Interviewer: The target is a carboxymuconolactone decarboxylase-like domain-containing protein from Sauria.

Target sequence: LLWWTFLVAKRAKSFAVPVGRLSKADKELIIVATSAVNRCPYCVVAHGALHRIYSKQPALADQVIVNWKLADLSDRDLAMLEFALAVCRADNITEEHFQKLERHGFDREDAWDIGMISAFFAMSNRIAHYINLRPNKEFYTMGRTPGGEKEEEA

Starting binder: DEDEDLYISPSEFARMLVLFLEALRAADRGDFEKAKRLLEELLKYSNNFYGQHMIPMVENYIKQLKRRAQ

A model of the two together, with the target as the first chain:
């Protein structure tokens, strides 16, 4: 059974587009929003940098950190973050939560991904606090210059 | 650092998570040799979304601890 999983993964890589419909920028924005609520300096700053790089939007992560409801977000992005934050706060997740996501184009697989990113980073935020991990200085400036170089792993 | 996310099985995700937590624990205890060995195993997941976030977290924690020890 484990070998079947590896064989499928190998074949998927040879024909691949990334699995899942959330973009890299979407995923980083979820991390930024939930990590800000959990007051994790490392995760907010590191993933803010990645969001700036992937999205090419140098200010949006800052807006989301301070007050996501006032950030320059589409209705789609607001619905996405609403769901991620409901999971982050450990709200009771109801059919109404899923229906709102579906009205903005997120199916149940998308919802699973949003929720699990939020849940995983709640754990990661707490680990980062426990070990007192601080952001690297480079993260604070990455992706802030319009037209700047990509920070793809060189 | 790899451009494309690679889907992994739940059992591989669990292995990745164990490597991540054990690497951080080894570093926290000052056993940097063990932390680096576990990080090398974790690097095999560099094409996975979660691995891409776990790997630099371990690396940066090791660097932070070594810098503070000087």
């Amino acid at each position: 059974l484990l070998w079947w999983t590896f064989l499928v993964a190998k074949r998927a890589k040879s024909f691949a587009v990334p699995v899942g419909r959330l973009s890299k920028a979407d995923k980083e924005l979820i991390i930024v929003a939930t990590s800000a609520v959990n007051r994790c300096p490392y995760c907010v700053v590191a993933h803010g940098a990645l969001h700036r790089i992937y999205s090419k939007q140098p200010a949006l992560a800052d807006q989301v950190i301070v007050n996501w409801k006032l950030a320059d977000l589409s209705d789609r992005d607001l619905a996405m973050l609403e769901f991620a934050l409901a999971v982050c706060r450990a709200d009771n997740i109801t059919e109404e939560h899923f229906q709102k996501l579906e009205r903005h184009g997120f199916d149940r697989e998308d919802a699973w991904d949003i929720g699990m990113i939020s849940a995983f980073f709640a754990m990661s935020n707490r680990i980062a606090h426990y070990i007192n991990l601080r952001p690297n200085k480079e993260f604070y400036t990455m992706g802030r210059t319009p037209g700047g170089e990509k920070e793809e792993e060189a | 650092d790899e451009d494309e996310d690679l889907y992994i099985s739940p059992s591989e995700f669990a292995r990745m998570l164990v490597l991540f937590l054990e690497a951080l624990r080894a570093a926290d205890r000052g056993d940097f040799e063990k932390a680096k060995r576990l990080l090398e195993e974790l690097l095999k997941y560099s094409n996975n979304f979660y691995g891409q976030h776990m790997i630099p977290m371990v690396e940066n924690y090791i660097k932070q601890l070594k810098r503070r020890a000087q």

Designer: Every structure and binding effect discussed here is computed, not measured.

Interviewer: The first round swaps Y50->H/Y61->H in the binder. Is the predicted effect on affinity positive, negative or null?

Designer: Strongly negative. Both tyrosines sit in the binder's third helix, Y50 against target F120 and Y61 against target I131 and L133. Histidine is smaller and more polar, so it probably covers these greasy surfaces poorly, though the variant cannot be placed reliably. The starting design stays.

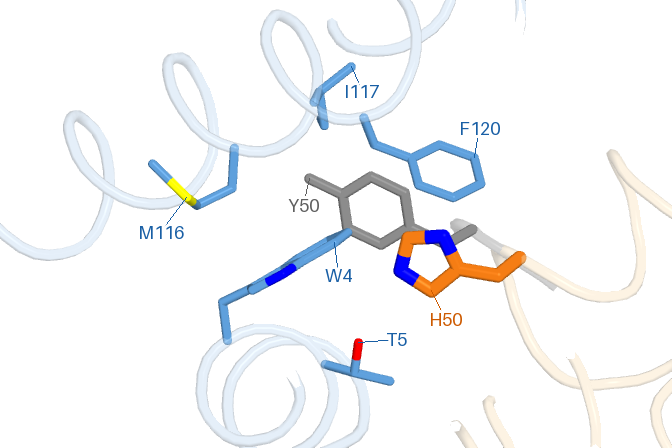
Y50->H near target M116, I117 and F120, with the old side chain gray, the new one orange and target residues blue. Each close-up shows one of several predicted models, with close polar atoms joined by dashes; a bond that most other predictions lack is treated as absent in the text.

Interviewer: Is E4->K/F49->D predicted to be favourable or unfavourable for binding?

Designer: Unfavourable, so it is dropped. Binder E4, in a loop, has no lasting contact, but F49 in the third helix nestles among target K27, I31, I117 and F121. The variant's placement is uncertain; a short, charged aspartate probably suits that largely hydrophobic patch badly.

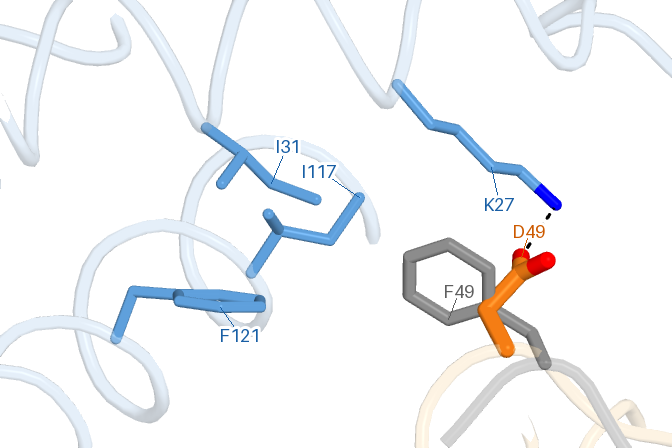
F49->D with target K27, I31, I117 and F121.

Interviewer: Evaluate M57->T/N60->M: better binder, worse binder or equivalent?

Designer: A worse binder, by prediction. On the same helix, M57 reaches target Y42, I127, A128 and L133, while N60 hydrogen-bonds to target Y42 and N136. Threonine lacks the reach and methionine the polar group. Either could matter, and no dependable pose emerges. Neither is kept.

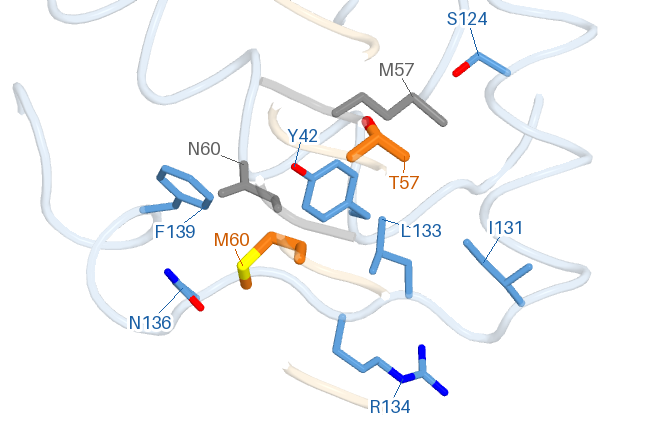
M57->T/N60->M near target Y42, L133 and N136.

Interviewer: Should D1->N/H53->Y be considered a gain-of-binding variant?

Designer: No, it is expected to lose binding and is set aside. Binder D1 makes no stable contact, whereas H53 in the third helix rests against target F121. Tyrosine may be too bulky there, but the modelled complex is too uncertain to show it.

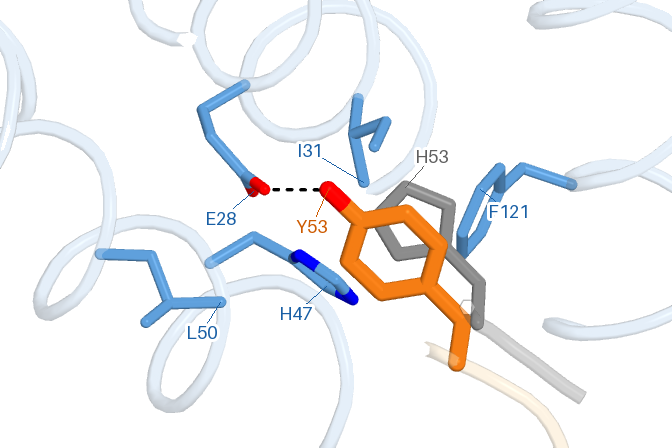
H53->Y with target H47, L50 and F121.

Interviewer: What is the computed effect of M57->I/Q64->W on affinity?

Designer: Strongly negative, so the starting design remains. Binder Q64, further along the third helix, touches target L133 and hydrogen-bonds to the target backbone at N132 and R134. Tryptophan is unlikely to reproduce those bonds, and branched isoleucine may fit less well than flexible methionine. Without a trustworthy pose, both are inferences.

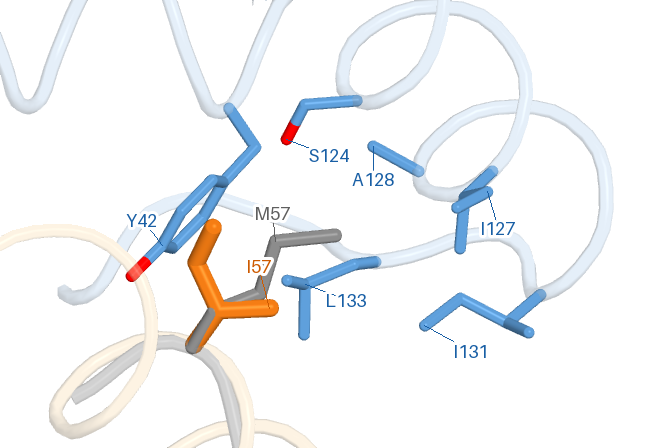
M57->I, laid onto the earlier design's pose, near target Y42, I127, A128 and L133.

Interviewer: Is P56->M/K63->R favourable or unfavourable in the predictions?

Designer: Favourable. Binder P56 only grazes target Y42, whereas methionine reaches target L50 and F139. At binder position 63, lysine has no steady partner, but arginine forms a salt bridge with target E138. The binder shifts, and its N60 settles against Y42. Removing proline may also steady the third helix. The swaps share the credit, and this becomes the best design so far.

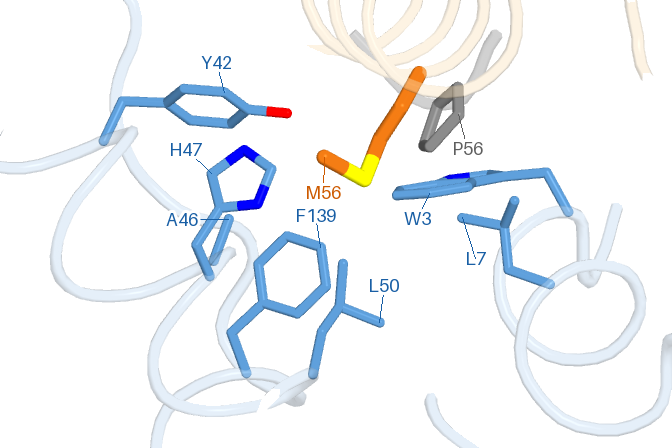
P56->M with target Y42, L50 and F139.

Interviewer: How does D3->Q/F49->E compare with that: better, worse or equivalent?

Designer: Worse, as modelled, and it is discarded. Binder position 3, in the loop, trades a salt bridge with target K24 for a hydrogen bond to target R21. Binder E49 pairs with target K27 but gives up I31, I117 and F121. As the pose moves, binder L17 meets target M123 and M56 leaves target L50. The new charge pair apparently cannot repay those losses.

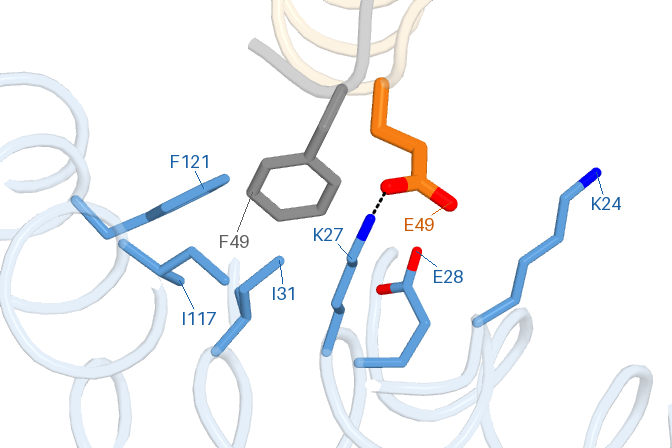
F49->E with target K27, I31, I117 and F121.

Interviewer: Does L24->R/R68->E count as a predicted gain of binding?

Designer: No, it is a large loss, and both are rejected. Binder L24, in the first helix, skims target I127 and I131; arginine lies against I131. Binder R68 brushes target N132; glutamate forms a salt bridge with target R134. The shifted binder gains other contacts too, so contacts do not explain the result. Putting a charge beside isoleucines may be costly.

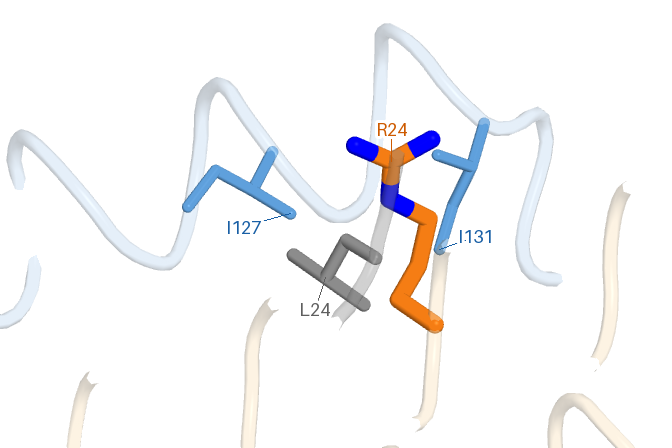
L24->R beside target I127 and I131.

Interviewer: For F49->E/R63->H, is the modelled effect positive, negative or null?

Designer: Strongly negative. Binder E49 again pairs with target K27 at the expense of the hydrophobic patch, and H63 loses the salt bridge to target E138. Binder M56 also slips off target L50 as the pose changes. Weakening separate anchors together plausibly explains the size of the drop. The best design so far stands.

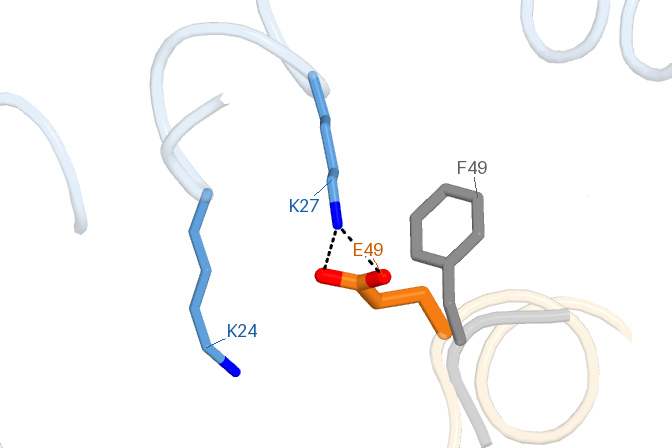
F49->E near target K24 and K27, with the old binder laid onto the new pose.

Interviewer: Would D1->E/E59->K be favourable or unfavourable?

Designer: Neither; predicted binding looks neutral. Binder D1 only flicks past target K24, and glutamate finds no regular partner. Position 59, in the third helix, has none with either charge. The pose shifts, but little seems to be at stake, and neither swap is adopted.

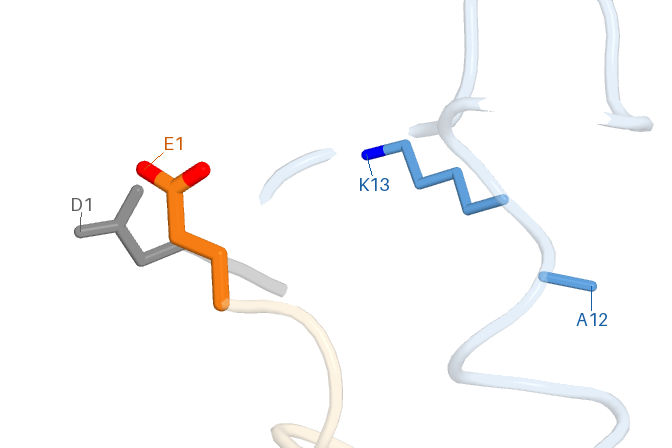
D1->E near target A12 and K13.

Interviewer: Evaluate D5->E/F20->W against the best design so far.

Designer: A better binder, by prediction, and both swaps carry forward. In the first helix, F20 hardly reaches target I127, while tryptophan spreads across target F120, S124 and I127. Binder L21 gains target M123, although M57 loses target Y42 and loop position 5 loses its salt bridge with target K27. The larger ring is the likelier source of the gain, but it is not tested alone.

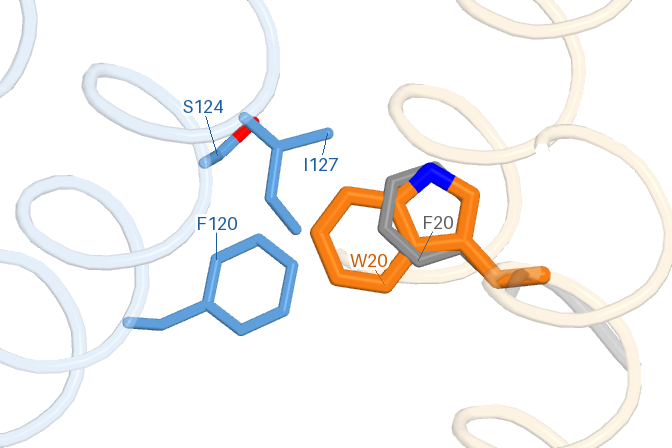
F20->W with target F120, S124 and I127.

Interviewer: Is E40->K/Q52->N a gain-of-binding variant?

Designer: No, binding is expected to stay about the same. Binder positions 40, in the second helix, and 52, in the third, engage the target neither before nor after, which probably explains the tolerance. The swaps are left out.

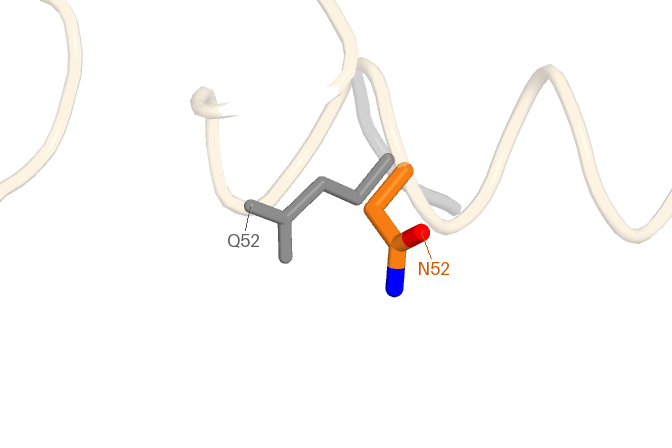
Q52->N, with no target residue close enough to draw.

Interviewer: What effect is L6->W/Y7->Q predicted to have on affinity?

Designer: Essentially null. Both lie in the binder's opening loop, and neither the old nor the new side chains hold on to the target. A big aromatic ring seems to add little without a surface to rest on. The best design so far is unchanged.

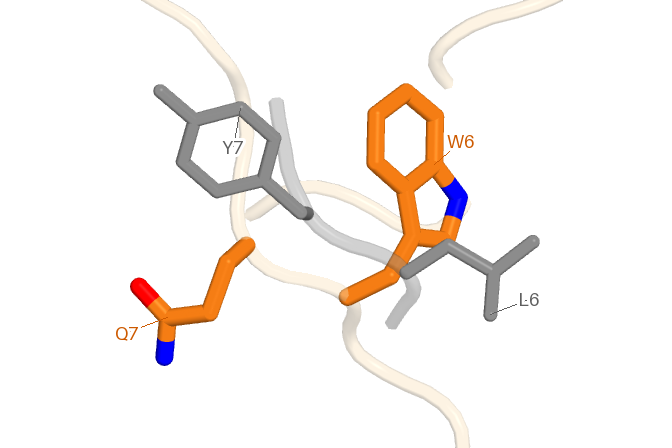
L6->W/Y7->Q, with the old binder laid onto the new pose and no target residue close enough to draw.

Interviewer: Is H53->V/M56->V favourable or unfavourable for modelled binding?

Designer: Very unfavourable, and not retained. Binder H53 by now hydrogen-bonds to target H47 and S124 and lies against H47, F120 and F121; valine keeps only F121. Binder V56 loses target F139 and just grazes Y42, while F49 loses target F121. New loop contacts with target K24 and K27 evidently do not compensate. Valine seems too short for these sites and cannot supply histidine's bonds.

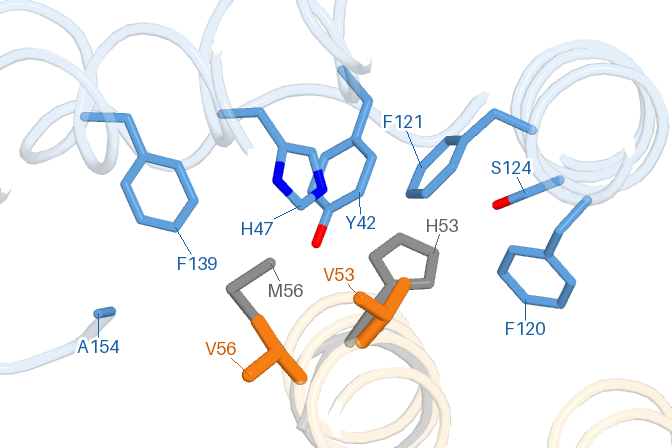
H53->V/M56->V with target Y42, H47, F121, S124 and F139.

Interviewer: Does M56->F/Y61->E make a better, worse or equivalent binder?

Designer: Worse, in the prediction, so it is passed over. The pose changes, with binder F56 meeting target V8 instead of F139. Binder E61 keeps target I131 but loses L133, though R68 gains a hydrogen bond to the target backbone at N132. A rigid ring may not follow methionine's path, and glutamate is probably a poor cover for hydrophobic residues.

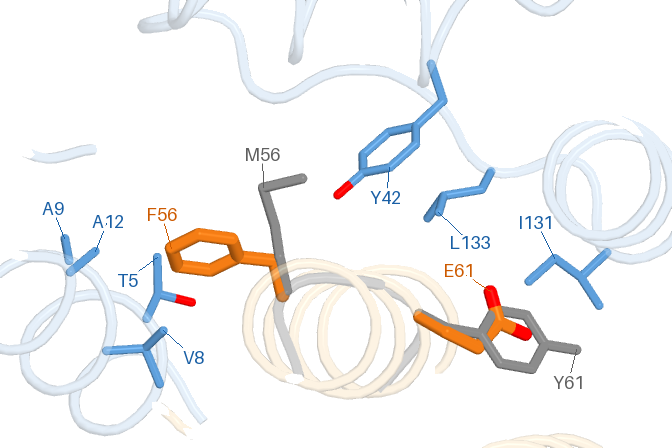
M56->F/Y61->E near target V8, Y42, I131 and L133, with the old binder laid onto the new pose.

Interviewer: Should W20->H/M56->V be expected to gain binding?

Designer: No, the prediction is a loss, and both are dropped. Binder H20 lets go of target F120, S124 and I127, V56 again falls short of target F139, and L21 loses target M123. The shifted loop picks up target K27 and D113, but that apparently cannot replace the hydrophobic coverage of the larger side chains.

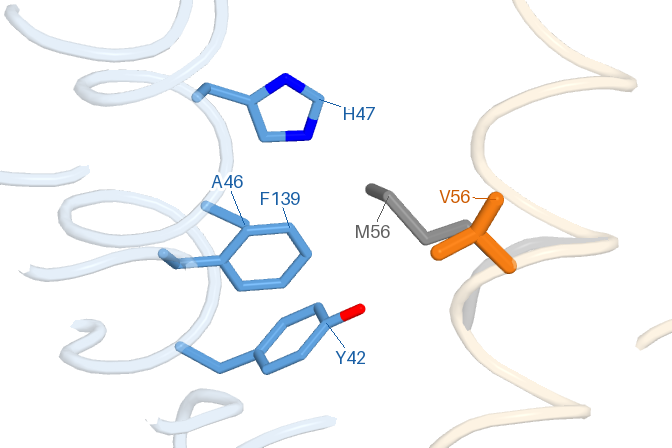
M56->V with target Y42, A46, H47 and F139.

Interviewer: Is the computed effect of Y7->Q/M57->V positive, negative or null?

Designer: Negative, so neither is kept. Binder V57 retains target L133 but loses I127 and A128. The pose moves, bringing binder Q7, previously a site without contacts, against target F6 and A9, P10 against target W3, and M56 against target Y42. Y7->Q appears in an earlier neutral pair, so suspicion falls on valine, which, like threonine and isoleucine, branches close to the backbone.

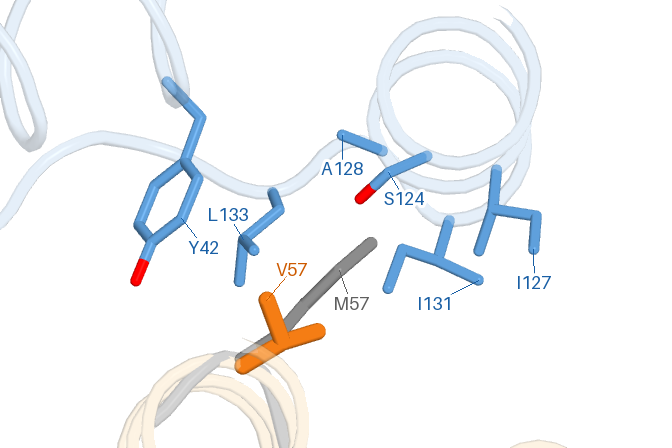
M57->V with target I127, A128 and L133.

Interviewer: Is L6->V/N60->S predicted to be favourable or unfavourable?

Designer: Favourable, and both carry forward. Binder position 6 stays clear of the target. Binder S60 preserves asparagine's hydrogen bonds to target Y42 and N136 and also sits snugly against Y42. Binder M56 gains a backbone hydrogen bond to Y42 and contacts with target A46 and H47. A smaller polar residue may let the helix settle closer, although the loop swap could contribute.

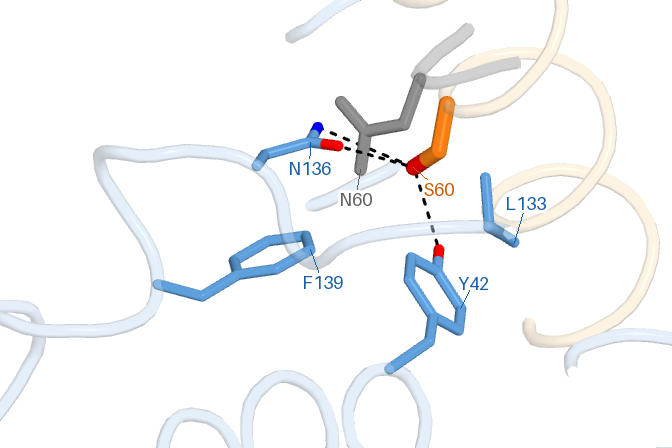
N60->S with target Y42, L133, N136 and F139.

Interviewer: Which design comes out best overall?

Designer: The one carrying D5->E/L6->V/F20->W/P56->M/N60->S/K63->R. It is predicted to bind far better than the start, with a confidently modelled interface in which binder E5 does form a salt bridge with target K27.

Final binder: DEDEEVYISPSEFARMLVLWLEALRAADRGDFEKAKRLLEELLKYSNNFYGQHMIMMVESYIRQLKRRAQ

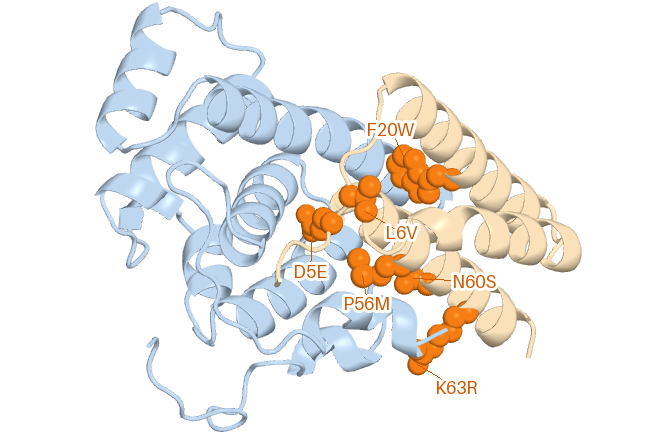
The whole final complex, with the target pale blue, the binder pale orange and side chains that differ from the start as orange spheres.

Interviewer: What does this target want from a binder?

Designer: The predictions favour broad hydrophobic coverage, mostly from the third helix. They prefer aromatic rings at binder F49, against target I31, I117 and F121, at Y50, against F120, and at Y61, against I131 and L133. Long, flexible methionines suit position 56, reaching target L50 and F139, and position 57, reaching I127, A128 and L133. From the first helix, a large ring at 20 spans target F120, S124 and I127.

The favoured polar residues have specific partners: binder H53 with target H47 and S124, a small S60 with Y42 and N136, Q64 with the backbone of N132 and R134, and R63 with E138.

The predictions argue against charges at binder positions 24, 49 and 61, histidine in place of the large rings, branching near the backbone at 56 and 57, phenylalanine at 56, and replacing H53 with tyrosine or valine. A new salt bridge is no guarantee of improvement. Because the swaps come in pairs, these preferences remain inferences, firmest where several variants agree.